Client: Which surface of the target, a CBS domain-containing protein from Ruania, does my minibinder cover?

Target: MTTDDAQPLADQTCENPSIGHDEARDRTVGEVMVKRPKTLPLNASVAEAREFFTNPKVLTAVLVEGEEFAGLLDRDTLPDWEPGADSVAVYARTAVPTITPDRPVSDAVELMKGEDLLRLVVLDQDGRTLRGLLCIDHDRTGFCQGS

Starting binder: SRRERRELERRLRRVRMRARRIERELRRARRDGGGSRNEIYILKLKIRVLDEQIKRIEEELRQ

Consultant: A patch of strands, loops and a short helix, mixing acidic and hydrophobic side chains. Binder helix 1 faces target E82 and D86, while helix 2 lies across target L42, F69, A70 and T94. Every structure and effect on binding here is computed, not measured. Each mutant is compared with the template, the best design so far.

Client: What about R to N at position 21, I to N at 42, L to H at 43 and R to H at 48?

Consultant: This mutant is predicted to destabilize the complex. It has no reliable pose, but making I42 polar plausibly spoils its packing against target F69, A70 and T94.

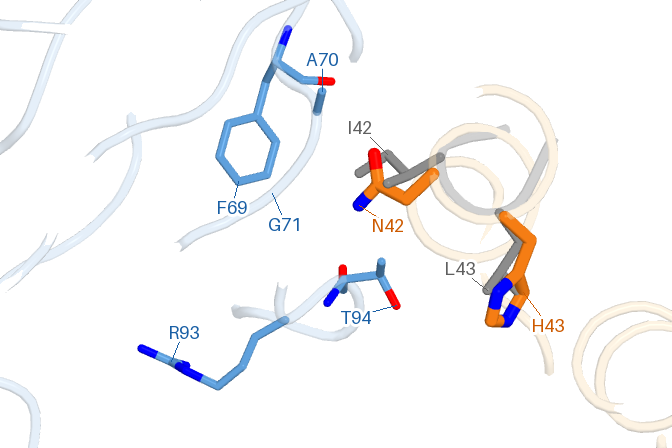
I to N at 42 and L to H at 43 on the template's pose near target F69 and T94, with old side chains gray, new ones orange and target residues blue. Dashes in these pictures mark polar contacts in a single prediction; the description keeps to bonds found in a majority of the models.

Client: R to Y at position 18, L to N at 43, K to Y at 46 and R to E at 48?

Consultant: Strong destabilization is predicted, with no dependable pose. R18 loses the charge that pairs with target E82 and D86, and E48 might repel target E65.

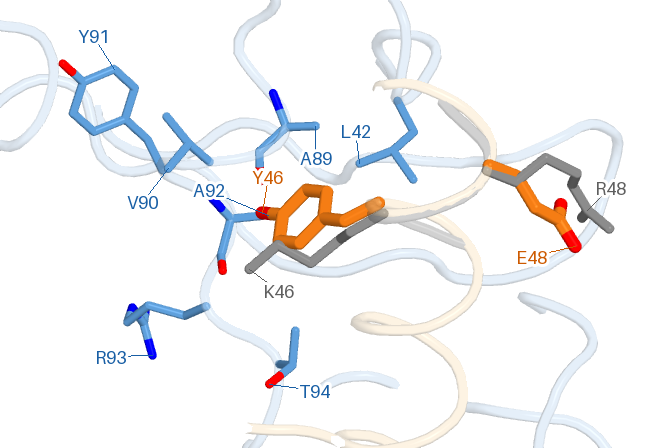
K to Y at 46 and R to E at 48 on the template's pose, with target L42 and T94.

Client: E to G at position 39 and Q to Y at 53?

Consultant: They are predicted to destabilize the complex. Both original residues only graze the target and the new pose is uncertain, so contacts explain little. Glycine may loosen helix 2.

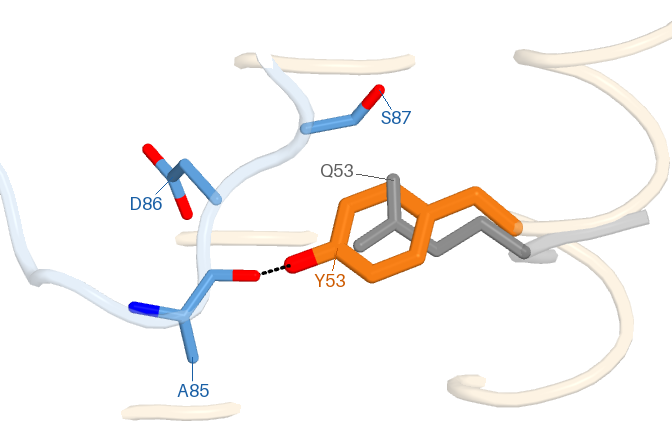
Q to Y at 53, near target A85, D86 and S87.

Client: S to G at position 36, Y to N at 41, I to V at 42 and Q to E at 53?

Consultant: Together they are predicted to stabilize the complex greatly, and become the template. N41 keeps the hydrogen bond to target E68, and V42 keeps isoleucine's packing partners. E53 gains hydrogen bonds to target S87, despite the like charge of nearby D86. Loop residue 36 makes no lasting contact, but R37 now bonds to the target's Q125 backbone. No single mutation can take the credit.

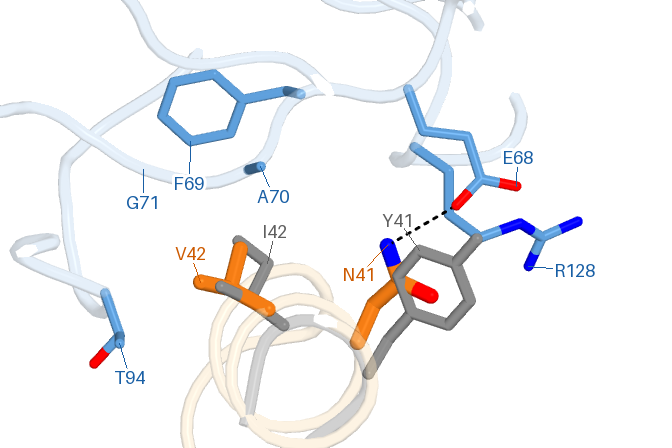
I to V at 42 and Y to N at 41, near target E68, F69 and R128.

Client: L to R at position 45 and V to S at 49?

Consultant: The prediction is a much less stable complex, without a trustworthy pose. In the template, L45 rests on target E65 and A70, and V49 on target L42, N43 and A89. Polar replacements probably undo this hydrophobic packing.

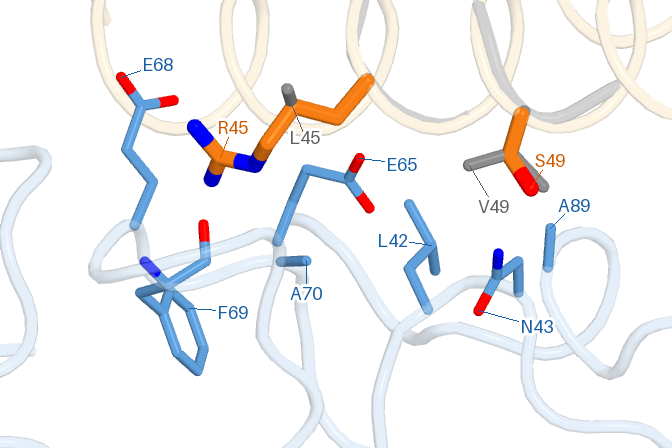
L to R at 45 and V to S at 49 on the template's pose, near target L42 and E65.

Client: R to M at position 14 and R to Q at 37?

Consultant: These are predicted to destabilize the complex. Neutral methionine gives up the salt bridge to target D86, and shorter glutamine loses the target's Q125 backbone. Binder N41 also releases target E68.

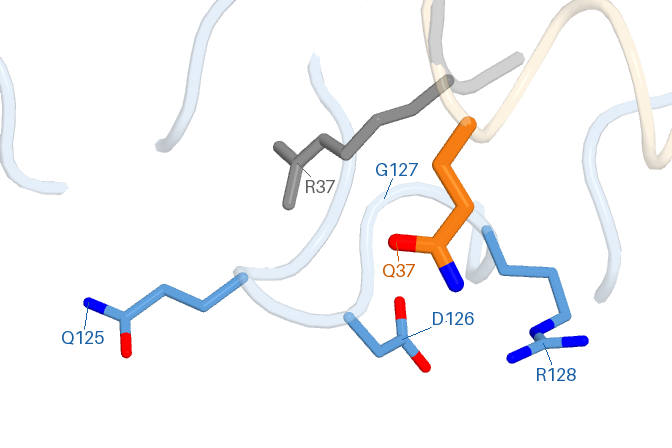
R to Q at 37, near target Q125 and D126.

Client: R to K at position 11, R to L at 21, L to Y at 45 and V to A at 49?

Consultant: They are expected to destabilize it severely. No clear pose emerges. Tyrosine may crowd target A70, alanine may leave a gap beside target L42, and lysine may not reproduce R11's bonds to target A85 and D86.

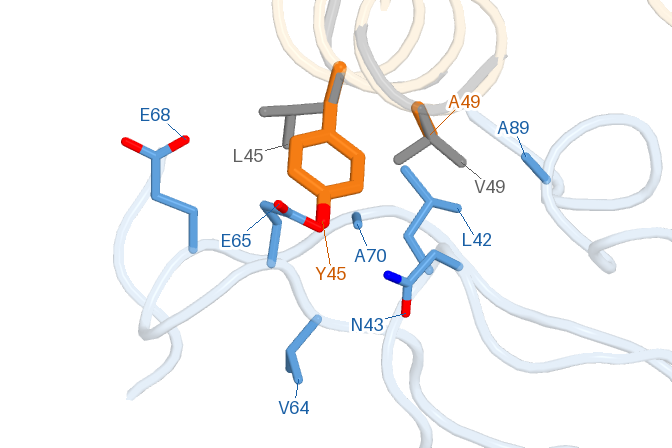
L to Y at 45 and V to A at 49 on the template's pose, near target L42 and A70.

Client: N to V at position 38 and K to A at 55?

Consultant: This pair is predicted to stabilize the complex, so the template takes both. Where asparagine only brushed the surface, V38 nestles against target F69, T98 and L123. Position 55 has no stable contact either way, making the hydrophobic valine the likelier cause.

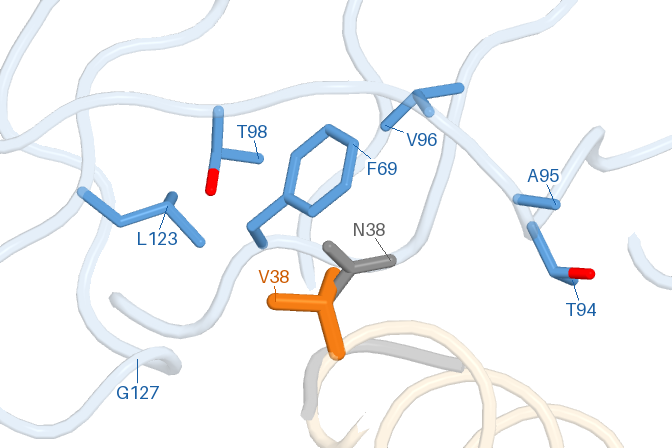
N to V at 38, near target F69, T98 and L123.

Client: R to F at position 18 and K to M at 46?

Consultant: A large destabilization is predicted. F18 still touches target V90 but cannot form salt bridges with E82 and D86. M46 retains target L42 but loses lysine's hydrogen bond to the A92 backbone. Binder R14 picks up target E82, apparently without compensating.

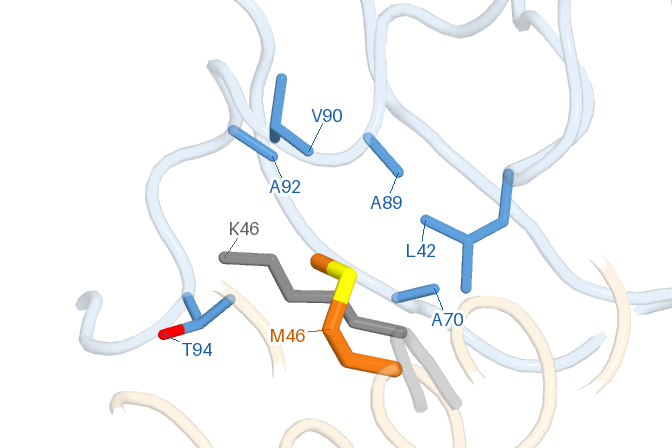
K to M at 46, near target L42, A89 and A92.

Client: E to P at position 39 and E to M at 53?

Consultant: They are predicted to destabilize the complex sharply, leaving its pose unresolved. Proline could distort helix 2 beside target T94 and A95, and methionine cannot replace glutamate's hydrogen bonds to target S87.

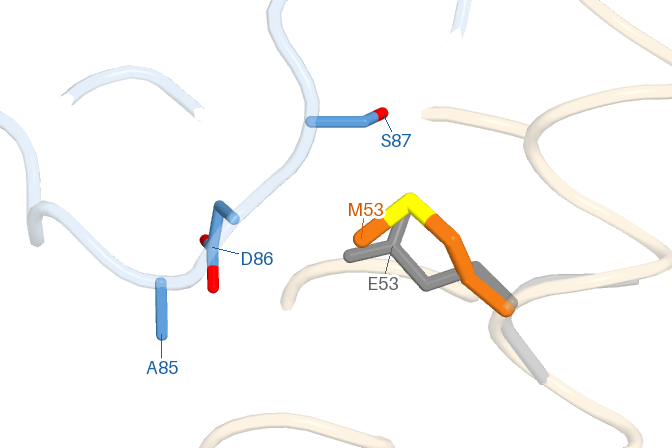
E to M at 53 on the template's pose, near target D86 and S87.

Client: R to W at position 11, R to Y at 14, E to D at 39 and R to N at 48?

Consultant: Predicted stability falls steeply. The pose is uncertain, but two aromatic rings replace arginines that pair with target D86, probably weakening helix 1's hold on the acidic loop.

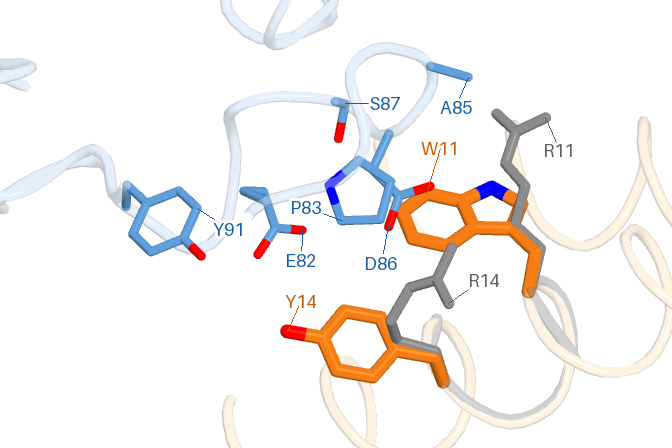
R to W at 11 and R to Y at 14 on the template's pose, near target A85 and D86.

Client: R to V at position 11, R to E at 14, V to K at 49 and E to L at 53?

Consultant: This mutant is predicted to destabilize the complex heavily. With no firm pose, I can only infer that E14 repels target D86 and that charged K49 fits poorly against target L42 and A89.

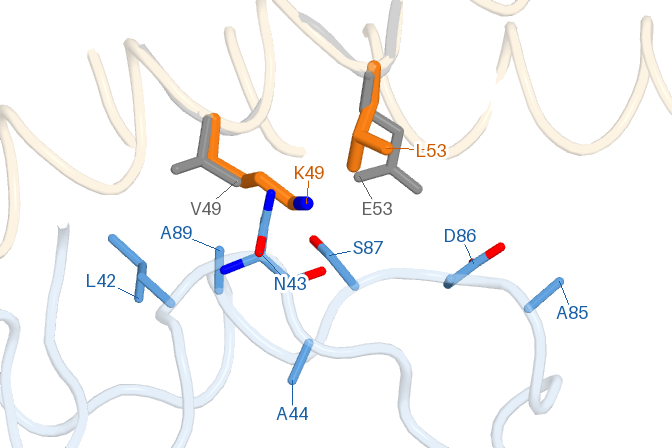
V to K at 49 and E to L at 53 on the template's pose, near target L42 and S87.

Client: K to V at position 46 and R to K at 48?

Consultant: Predicted stability is essentially unchanged, and the template stays. V46 keeps only target L42, while K48 forms a salt bridge with target E65. Binder R18 trades its salt bridges for hydrogen bonds to the target's V90 and A92 backbone. Gains and losses seem to cancel.

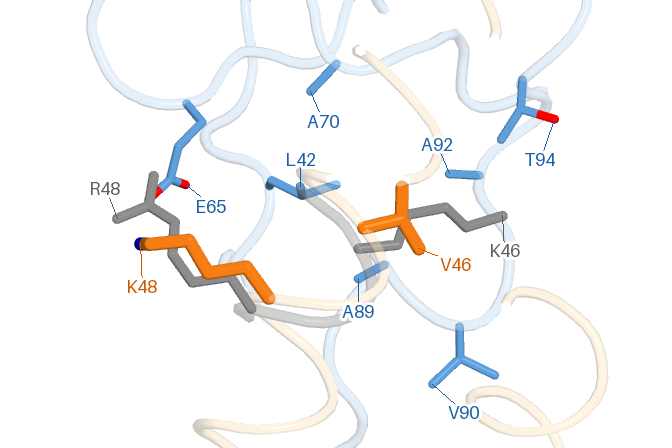
K to V at 46 and R to K at 48, near target L42 and E65.

Client: R to M at position 14 and V to A at 38?

Consultant: The model has them destabilizing the complex. Methionine again forfeits target D86, and alanine appears too small to maintain valine's packing on target F69, T98 and L123.

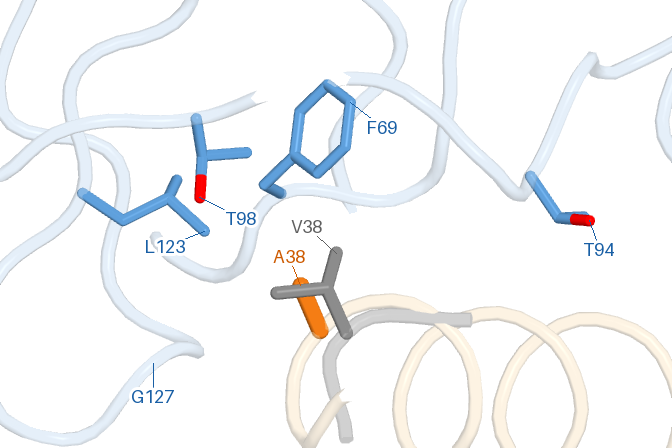
V to A at 38, near target F69 and L123.

Client: R to Y at position 18 and E to Q at 53?

Consultant: They are predicted to destabilize it greatly, with no convincing pose. Tyrosine cannot make arginine's salt bridges to target E82 and D86, and glutamine may hold target S87 less well.

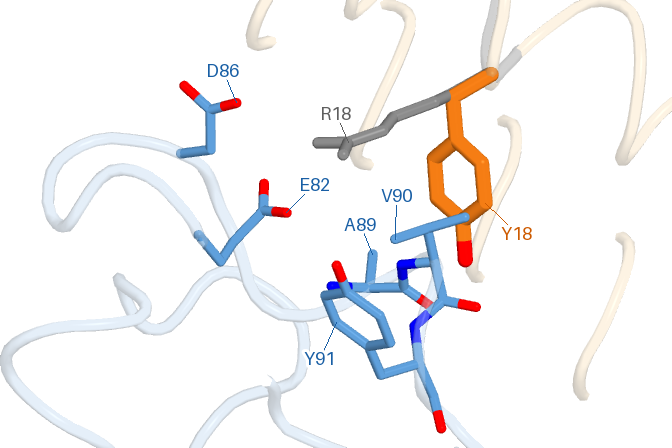
R to Y at 18 on the template's pose, near target E82, D86 and V90.

Client: E to R at position 23 and K to V at 46?

Consultant: These are predicted to stabilize the complex, and both enter the template. V46 again touches only target L42. Binder R14 gains target W81 and E82, and R18 reaches the target's V90 backbone, though R11 loses its D86 salt bridge. R23 has no persistent contact, but added positive charge may suit this acidic target. Since V46 brought no gain alongside K48, I cannot credit it alone.

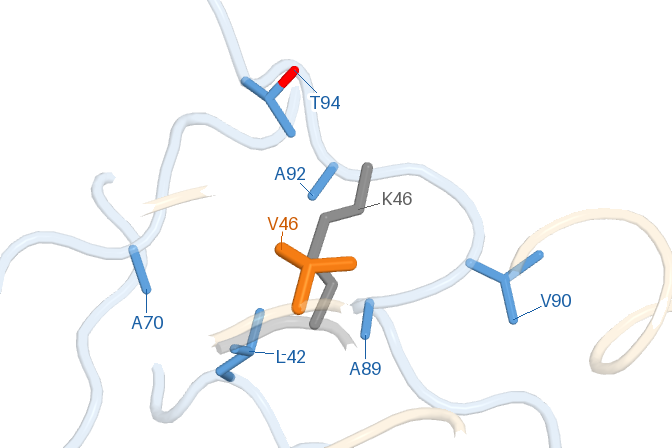
K to V at 46, near target L42 and V90.

Client: R to Y at position 18, R to K at 37, L to V at 45 and V to T at 49?

Consultant: A major destabilization is predicted. Y18 and K37 lose the arginines' hydrogen bonds to the target backbone. The smaller V45 leaves target A70, and T49 leaves target A89 while gaining a hydrogen bond to E65.

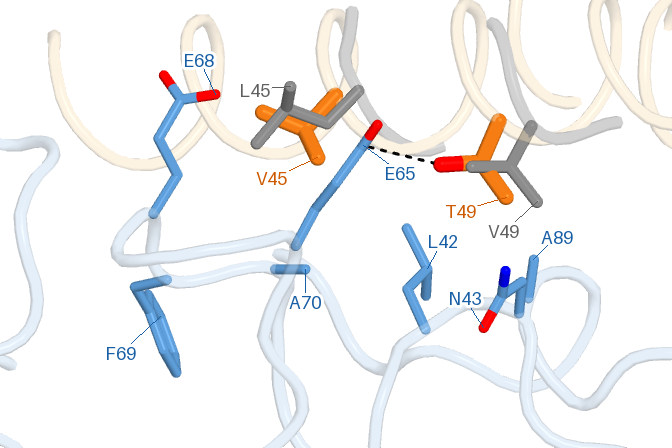
V to T at 49 and L to V at 45, near target L42, E65 and A70.

Client: Which design is best overall?

Consultant: The template carrying R23 and V46, predicted to form a far more stable complex than the starting binder, with a confidently modelled interface.

Final binder: SRRERRELERRLRRVRMRARRIRRELRRARRDGGGGRVEINVLKLVIRVLDEEIARIEEELRQ

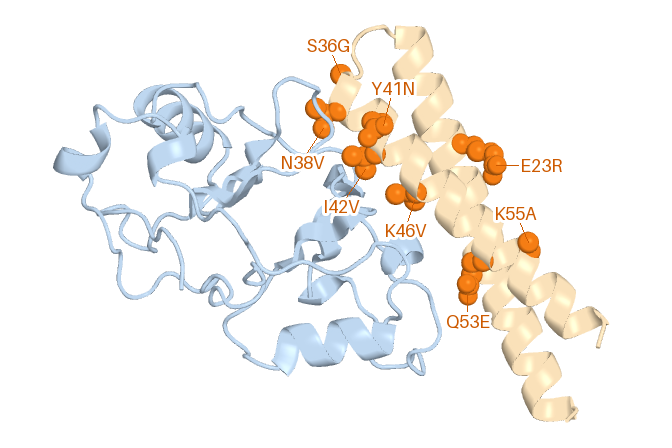
The final complex, with the target pale blue, the binder pale orange and side chains that differ from the start as orange spheres.

Client: What does this target want from a binder?

Consultant: The predictions favor arginines on helix 1: R11 and R14 at the target's acidic loop around D86, and R18 against its V90 and A92 backbone. On helix 2 they favor compact hydrophobic residues: V38 and V42 around target F69, L45 on target A70, and V46 and V49 on target L42. At the edges, R37 bonds to the backbone of target Q125 and D126, N41 to target E68, and R48 to target E65.

Although mutations always came in groups, the predictions argue against aromatics at 18, removing the positive charge at 14, polar residues at 42, 45 or 49, alanine at 38 or 49, and glycine or proline at 39.